User: The target is the Immunity MXAN-0049 protein domain-containing protein from Bacteroidota.

Target sequence: MNYFLTIKHKSNYPLKYGLQNKVNGSWLGVGRFVKENTDSVLIYEDAANSKVSYEDLIRQDVIETVGGGLLISERFKDLITAHFKSDVQMLSTAFTYQGILNSSYVALNVFNKVECYDLDKSAYTKHPVDNSLKFTQTVLQTTPLEEYGFEYNVVRSQEDNKIVVSELFKSLVEAAKINGVGFKK

Starting nanobody sequence: EVQLVESGGGLVKPGGSLRLSCAASGFTLGDYFMAWFRQAPGKEREFVSAIQPNGVTSYADSVKGRFTISRDNAKNSLYLQMNSLRAEDTAVYYCAARDGYFTRGYRQSFDVWGQGTLVTVSS

Modelled complex:
Amino acid sequence: MNYFLTIKHKSNYPLKYGLQNKVNGSWLGVGRFVKENTDSVLIYEDAANSKVSYEDLIRQDVIETVGGGLLISERFKDLITAHFKSDVQMLSTAFTYQGILNSSYVALNVFNKVECYDLDKSAYTKHPVDNSLKFTQTVLQTTPLEEYGFEYNVVRSQEDNKIVVSELFKSLVEAAKINGVGFKK
Amino acid sequence: EVQLVESGGGLVKPGGSLRLSCAASGFTLGDYFMAWFRQAPGKEREFVSAIQPNGVTSYADSVKGRFTISRDNAKNSLYLQMNSLRAEDTAVYYCAARDGYFTRGYRQSFDVWGQGTLVTVSS
């Protein structure tokens, strides 16, 4: 059984991706692998549009950013490292929020892409020239997330880059009481 | 233009070894999901081995323990070390690359292929 990972946060985005970064922030949103020889310390800045206190911000296990993907807390990072290290890339970050520096969060990059949708139950059209599919309603397959001898617990959907996770991922995240995420079929 | 060129195929006796090479041009091989496939006469192309950008590898059950995939980023090349070769390993071997960023809807596949190199295992 597979699930969409959803992000549960306040509507205001407290952090934005810094223009000084050599890694293109959109890569973290679409799941492009970042090479080791790239500066991996990614700088995020106060977006100056949130009233959340620094203390409340650092209680969040997931922070959605403007232009720079997802930041995850040290405890969420530790959970992923223990169980799913090979599924993702985690990049060092630093941010300043309301004048306070923090370096304990990492950027989560989900870079493996797998076909995730049940075509019999999804609504889609087929492009007449290249046969690609355009989905208007997506239903997840219930089969394991795998390809070419790799078995995954967290991927991006090949079709639309949504993050899809296994039942095991959901169970461990819920048991650890990681905040800021939800799971939908 | 992106291109993959295989080499190293040939005739070998059962139990022997070969090392296949795949040279990439027009892109950085270490950034891509890379794989080896093979196609025996009259059969469909089948998966042999893959390596992800982060270096994690996988193997088809039929070759596990006998074949080793590797890459050399300085030479922009992918390798397949084939040991303990058997007659059923006779096939044309293909190197393939997948650009995981530029996909078109549901049709996820390898989009760069080499021409192949023939491996014959025969006494």

Expert: All structures and outcomes here are model predictions, not experimental measurements.

User: With each chain numbered sequentially, what does the binder swap p.Thr103Tyr do?

Expert: Predicted binding is about the same, so the starting design remains the reference. In CDR3, Thr103 rests against target Gln158 and hydrogen bonds to its backbone, whereas the bulkier tyrosine finds no lasting partner. The threonine's contacts therefore seem to add little here.

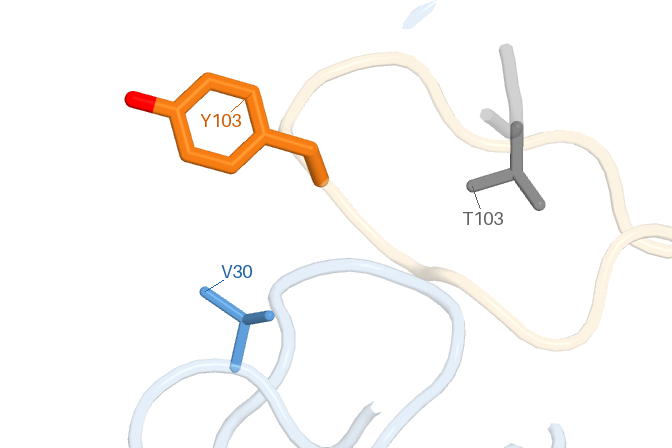
The p.Thr103Tyr swap near target Val30, with the old binder laid onto the new pose, the old side chain gray, the new one orange and the target blue. These views use one predicted model apiece and draw its polar contacts as dashes; the text counts only contacts that most of the models share.

User: What about p.Asp31Glu/p.Arg104His?

Expert: The pair is level with the reference by the score and is not kept. In CDR1, Asp31 only grazes target Lys35, while the longer glutamate forms salt bridges with target Arg32 and Lys35. In CDR3, Arg104's salt bridge to target Asp130 gives way to histidine packing against target Asp160 and Asn161, and binder Thr103 stops packing against target Gln158. The gains and losses may cancel.

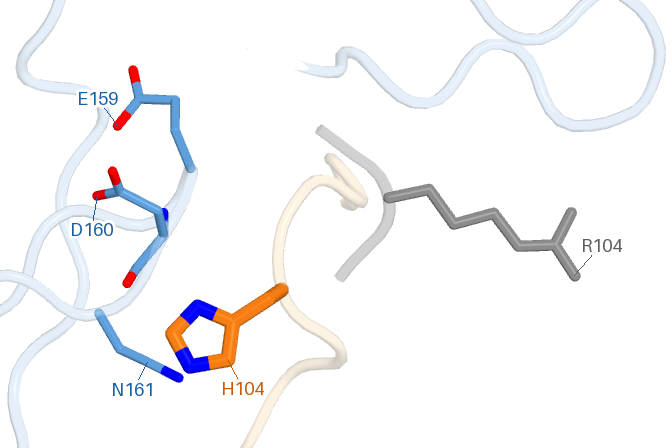
The p.Arg104His swap beside target Glu159, Asp160 and Asn161, with the old binder laid onto the new pose.

User: How does p.Val56Arg/p.Tyr101Ser fare?

Expert: It is predicted to bind more tightly and becomes the reference. In CDR2, Val56 lies against target Phe150. Arginine keeps that contact and reaches farther, meeting target Ser86 and forming a salt bridge with target Asp87. In CDR3, Tyr101's packing against target Val30 and Arg32 fades to light contact with serine. The new charge pair is a plausible source of the gain, though this step does not separate the swaps.

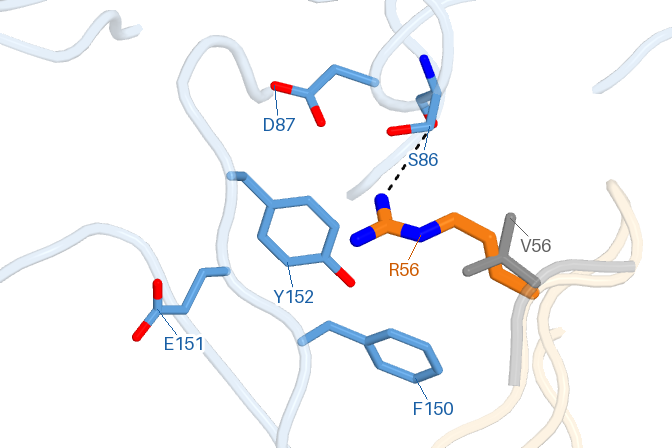
The p.Val56Arg swap among target Ser86, Asp87, Phe150, Glu151 and Tyr152.

User: What happens with p.Phe33Asn/p.Gln52Trp?

Expert: This is a far poorer predicted binder, and it is dropped. The binder's Phe33, in CDR1, nestles against target Tyr148 and Phe150, but the small, polar asparagine holds no steady contact. In CDR2, Gln52 hydrogen bonds to target Asn112 and Tyr152. Tryptophan keeps the Tyr152 bond and lies against target Tyr148 and Phe150, but loses Asn112. Its ring apparently cannot make up for what is removed, although either swap could be responsible.

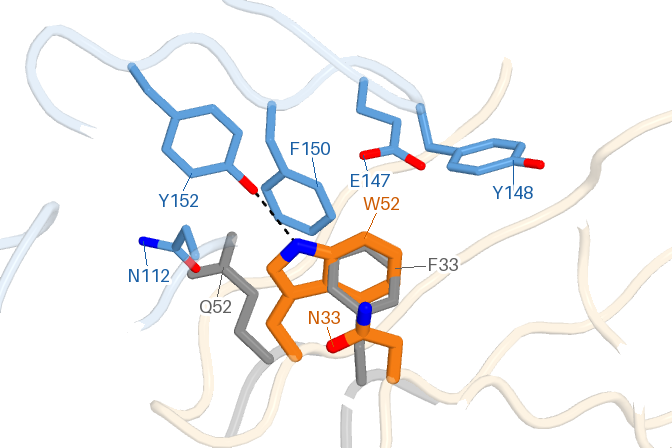
The p.Phe33Asn/p.Gln52Trp swaps with target Asn112, Tyr148, Phe150 and Tyr152.

User: And p.Gly105Ser/p.Tyr106Ile, in CDR3?

Expert: The predicted stability of the complex hardly changes, and the reference stays. Tyr106 sits against target Leu119, Lys126 and Leu133 and shares a backbone hydrogen bond with target Asn131, while isoleucine merely brushes target Glu115. Binder position 105 makes only faint contact as glycine or serine. The tyrosine's patch appears dispensable.

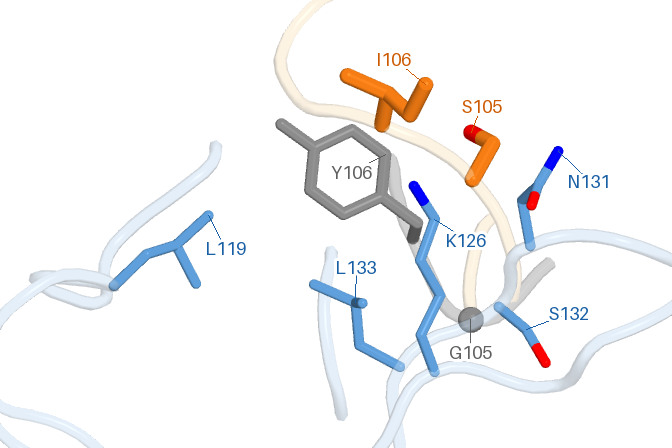
The p.Gly105Ser/p.Tyr106Ile swaps near target Leu119, Lys126, Asn131 and Leu133.

User: What does p.Gly100Asn/p.Tyr106Arg do?

Expert: The pair is predicted to stabilize the complex, and both swaps are carried forward. In CDR3, Asn100 retains glycine's backbone hydrogen bond to target Lys113 and adds packing against that lysine. Arg106 gives up the tyrosine's contacts and only skims target Asp130, Asn131 and Gln158. The added packing may help, as may a positive charge near Asp130, but neither swap can be credited alone.

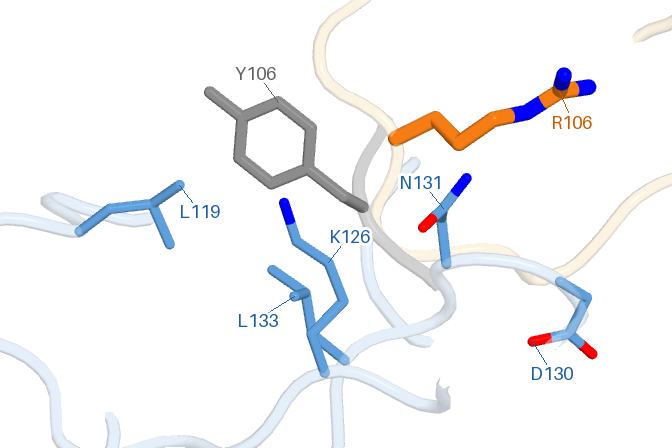
The p.Tyr106Arg swap with target Leu119, Lys126, Asp130, Asn131 and Leu133.

User: How about p.Phe102Lys?

Expert: By the score it is superior, making it the new reference. The contacts do not explain why: either residue at this CDR3 position hydrogen bonds through its backbone to target Lys113, and binder Gln108 actually loses a backbone hydrogen bond to target Gln158. Lysine may simply suit a position whose side chain has no target surface to cover.

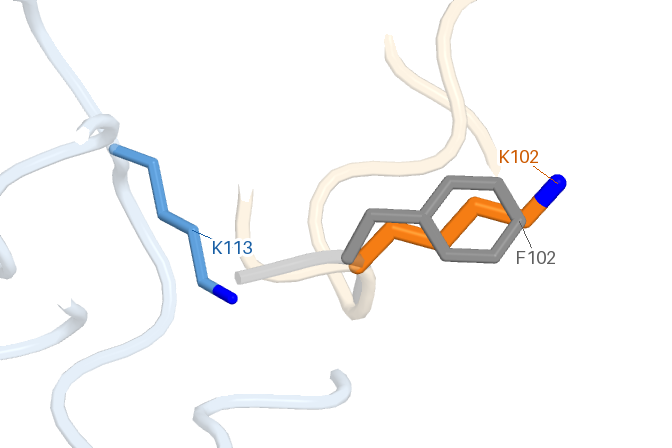
The p.Phe102Lys swap beside target Lys113.

User: What comes of p.Asn54Ile/p.Asn100Ser?

Expert: This variant is predicted to bind more weakly and is set aside. Asn54, in CDR2, rests on target Phe33 and Phe111 and hydrogen bonds to the backbone of target Ser86. Isoleucine keeps the packing but cannot make the bond, and binder Arg56 also loses a hydrogen bond to the backbone of target Glu151. Ser100 preserves the backbone bond to target Lys113, so suspicion falls on position 54.

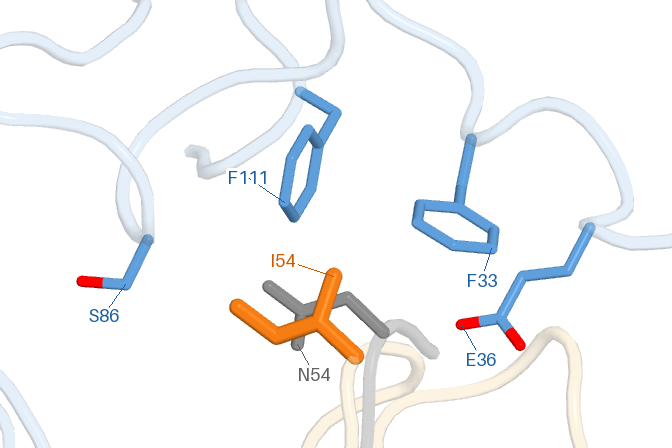
The p.Asn54Ile swap among target Phe33, Glu36, Ser86 and Phe111.

User: And p.Gln108Leu?

Expert: It is an equivalent predicted binder, so the reference holds. Gln108, in CDR3, lightly touches target Glu115 and Gln158. Leucine settles more closely against Gln158, and binder Phe33 gains contact with target Glu147, but the extra packing brings no evident benefit.

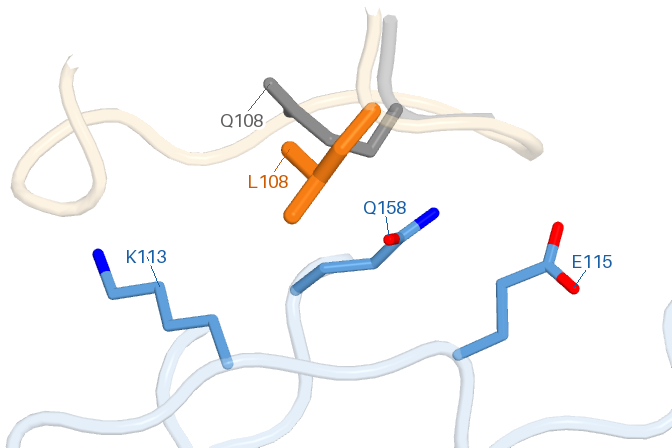
The p.Gln108Leu swap near target Lys113, Glu115 and Gln158.

User: What does p.Asn54Ile do by itself?

Expert: Alone, it is predicted to destabilize the complex, and Asn54 stays. Packing against target Phe33 and Phe111 again survives, while the hydrogen bond to the backbone of target Ser86 disappears. This step shows that the swap is enough to cause a drop, and suggests that the site needs a polar group despite its aromatic neighbors.

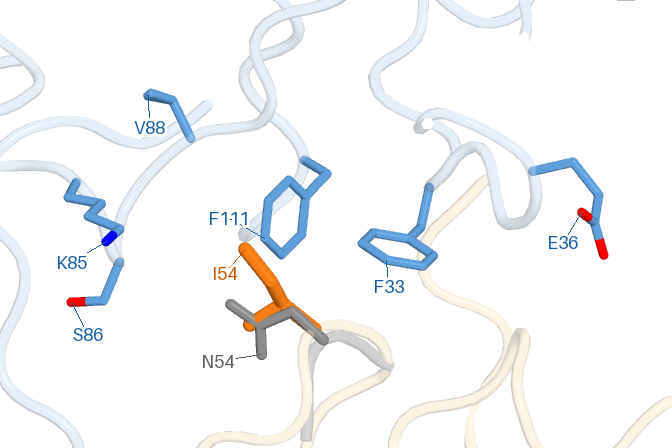
The p.Asn54Ile swap with target Phe33, Lys85, Ser86, Val88 and Phe111.

User: How does p.Arg106Leu/p.Gln108Gly compare?

Expert: It roughly ties with the reference by the score and is not adopted. Both CDR3 positions make only glancing contact before and after, with target Gln158 among others. Arginine's charge at binder position 106 therefore does not look essential.

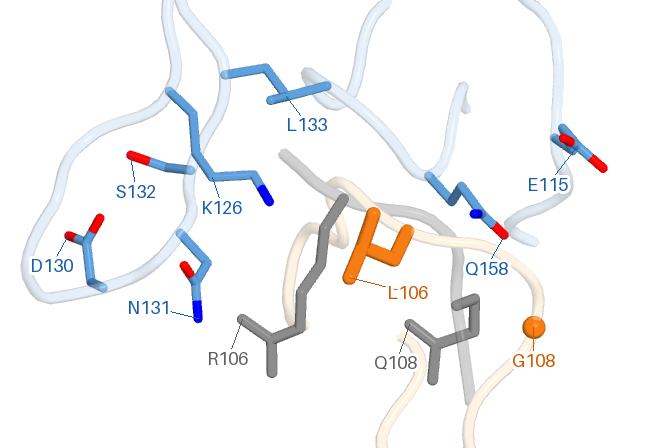
The p.Arg106Leu/p.Gln108Gly swaps near target Glu115, Lys126, Leu133 and Gln158.

User: What about p.Thr57Tyr/p.Phe110Tyr?

Expert: The result is a poorer predicted binder, and neither swap is kept. Position 57 in CDR2 still just grazes target Phe150, and position 110 in CDR3 still lies against target Tyr148. The changes appear elsewhere: binder Phe33 leaves target Tyr148 and Phe150 for target Phe111, binder Asp31 meets target Lys35, and binder Gly105 gains a backbone hydrogen bond with target Gln158. The added bulk or hydroxyl groups may disturb the aromatic cluster by more than the new contacts repay.

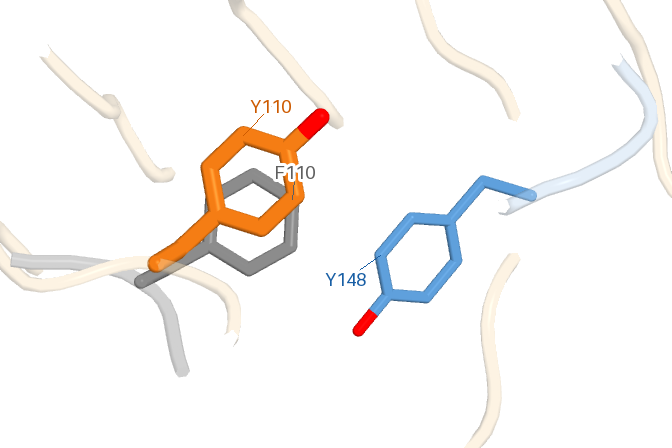
The p.Phe110Tyr swap beside target Tyr148.

User: What is the outcome of p.Asn54Ala/p.Arg104Phe?

Expert: It is inferior by the score, leaving the reference in place. Ala54 still contacts target Phe33 and Phe111 but lacks asparagine's bond to target Ser86. Arg104's backbone hydrogen bond with target Gln158 also goes, as phenylalanine only brushes target Ser132 and Gln158. The drop fits the isoleucine result at position 54, though either loss could contribute.

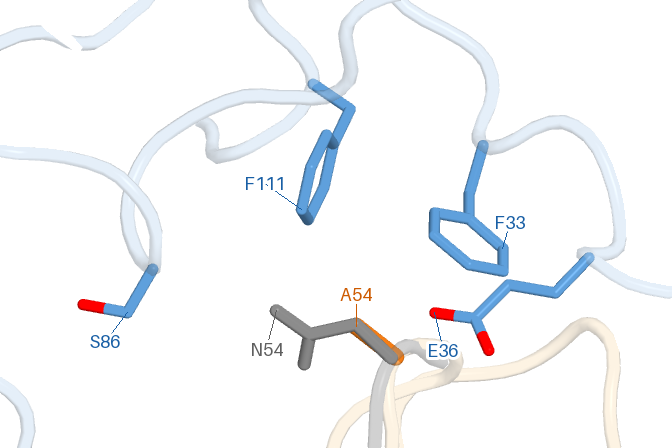
The p.Asn54Ala swap among target Phe33, Glu36, Ser86 and Phe111.

User: And p.Asn54Glu/p.Gln108Asp?

Expert: Weaker binding is predicted, so the pair is discarded. Glu54 keeps the aromatic packing but loses the bond to target Ser86, and Asp108 lacks even glutamine's light contacts. Other swaps at 108 are tolerated, which points toward position 54. Polarity alone seems insufficient there, perhaps because a carboxylate cannot donate a hydrogen bond as asparagine's amide can.

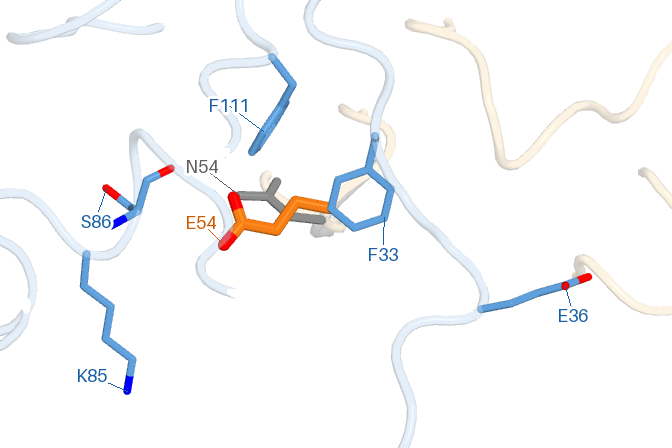
The p.Asn54Glu swap with target Phe33, Glu36, Lys85, Ser86 and Phe111.

User: What does p.Pro53Gly/p.Ser58Gly do in CDR2?

Expert: These swaps are predicted to destabilize the complex and are not retained. Pro53 leans on target Phe33, while Ser58 hydrogen bonds to the backbone of target Tyr148 and fits against target Gly149 and Phe150. The glycines leave only faint contact with target Phe33 and Phe150. They may also loosen the loop, but their separate costs are unknown.

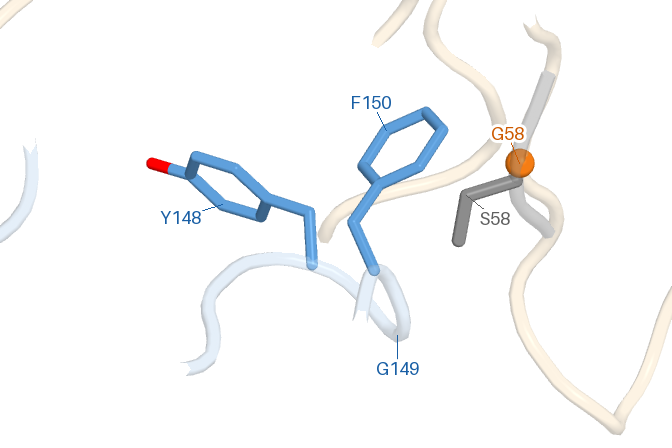
The p.Ser58Gly swap beside target Tyr148, Gly149 and Phe150.

User: How does p.Arg56Ser/p.Arg106Ile fare?

Expert: It is predicted to bind more weakly than the reference, which stands. Arg56 forms a salt bridge with target Asp87, hydrogen bonds to target Ser86 and the Glu151 backbone, and lies along target Phe150. The short serine keeps only a slight touch on Phe150. Ile106 gains packing against target Leu133, and binder Asp31 a salt bridge with target Lys35. Since position 106 tolerates other changes, losing Arg56 is the likelier cause.

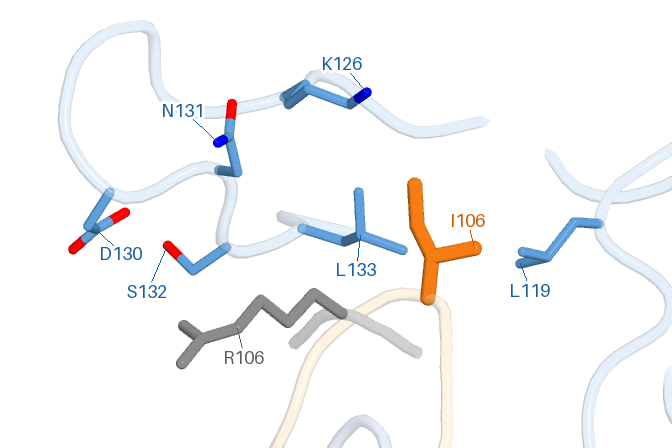
The p.Arg106Ile swap near target Leu119, Lys126, Asp130 and Leu133.

User: What happens with p.Gln52Glu/p.Arg106Leu?

Expert: By the score this variant is inferior, and it is not kept. Glu52 still contacts target Phe150 and hydrogen bonds to target Tyr152, but loses glutamine's bond to target Asn112. Leu106, like the arginine, scarcely meets the target, and binder Gln108 gains a hydrogen bond to target Glu147. Leu106 is tolerated in an earlier step, so trading an amide for a negative charge at 52 probably explains the drop.

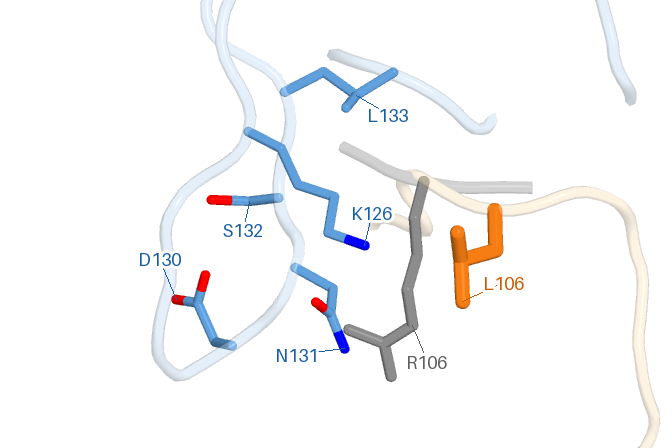
The p.Arg106Leu swap near target Lys126, Asp130, Asn131, Ser132 and Leu133.

User: Which variant ranks best overall?

Expert: The one carrying p.Val56Arg/p.Gly100Asn/p.Tyr101Ser/p.Phe102Lys/p.Tyr106Arg. It is a far better predicted binder than the start, and its interface is modelled with confidence.

Final sequence: EVQLVESGGGLVKPGGSLRLSCAASGFTLGDYFMAWFRQAPGKEREFVSAIQPNGRTSYADSVKGRFTISRDNAKNSLYLQMNSLRAEDTAVYYCAARDNSKTRGRRQSFDVWGQGTLVTVSS

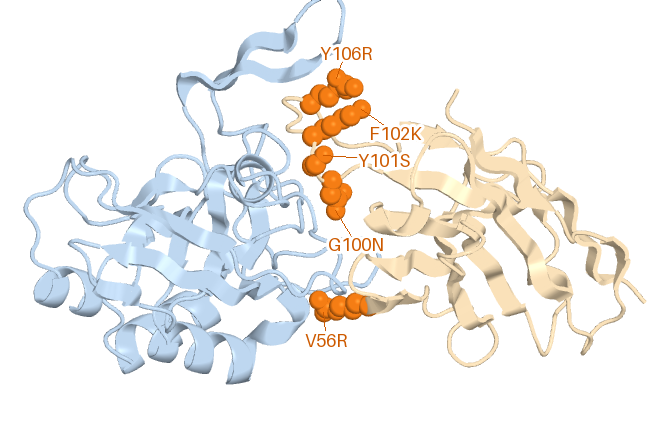
The whole final complex, with the target pale blue, the binder pale orange and the side chains that differ from the start as orange spheres.

User: What does this target want from a binder?

Expert: The predictions favor a nonpolar cradle for target Tyr148 and Phe150, built from binder Phe33, Ala50 and Phe110 and the framework's Phe37 and Phe47. Around it, they favor well-placed polar groups in CDR2: glutamine at 52 for target Asn112 and Tyr152, asparagine at 54 for the target Ser86 backbone, and a long, positive side chain at 56 for target Asp87. Binder Pro53 and Ser58 look worth keeping. Binder Arg98 pairs with target Glu147, though no step tests it.

CDR3 positions 100 to 102 hold target Lys113 through backbone hydrogen bonds and carry polar side chains in the best variant, while 106 and 108 accept varied residues. The predictions disfavor isoleucine at 54 and, on the evidence of paired swaps, other replacements of the amides at 52 and 54, a short side chain at 56, glycines at 53 and 58, and changes that take binder Phe33 away from target Tyr148 and Phe150.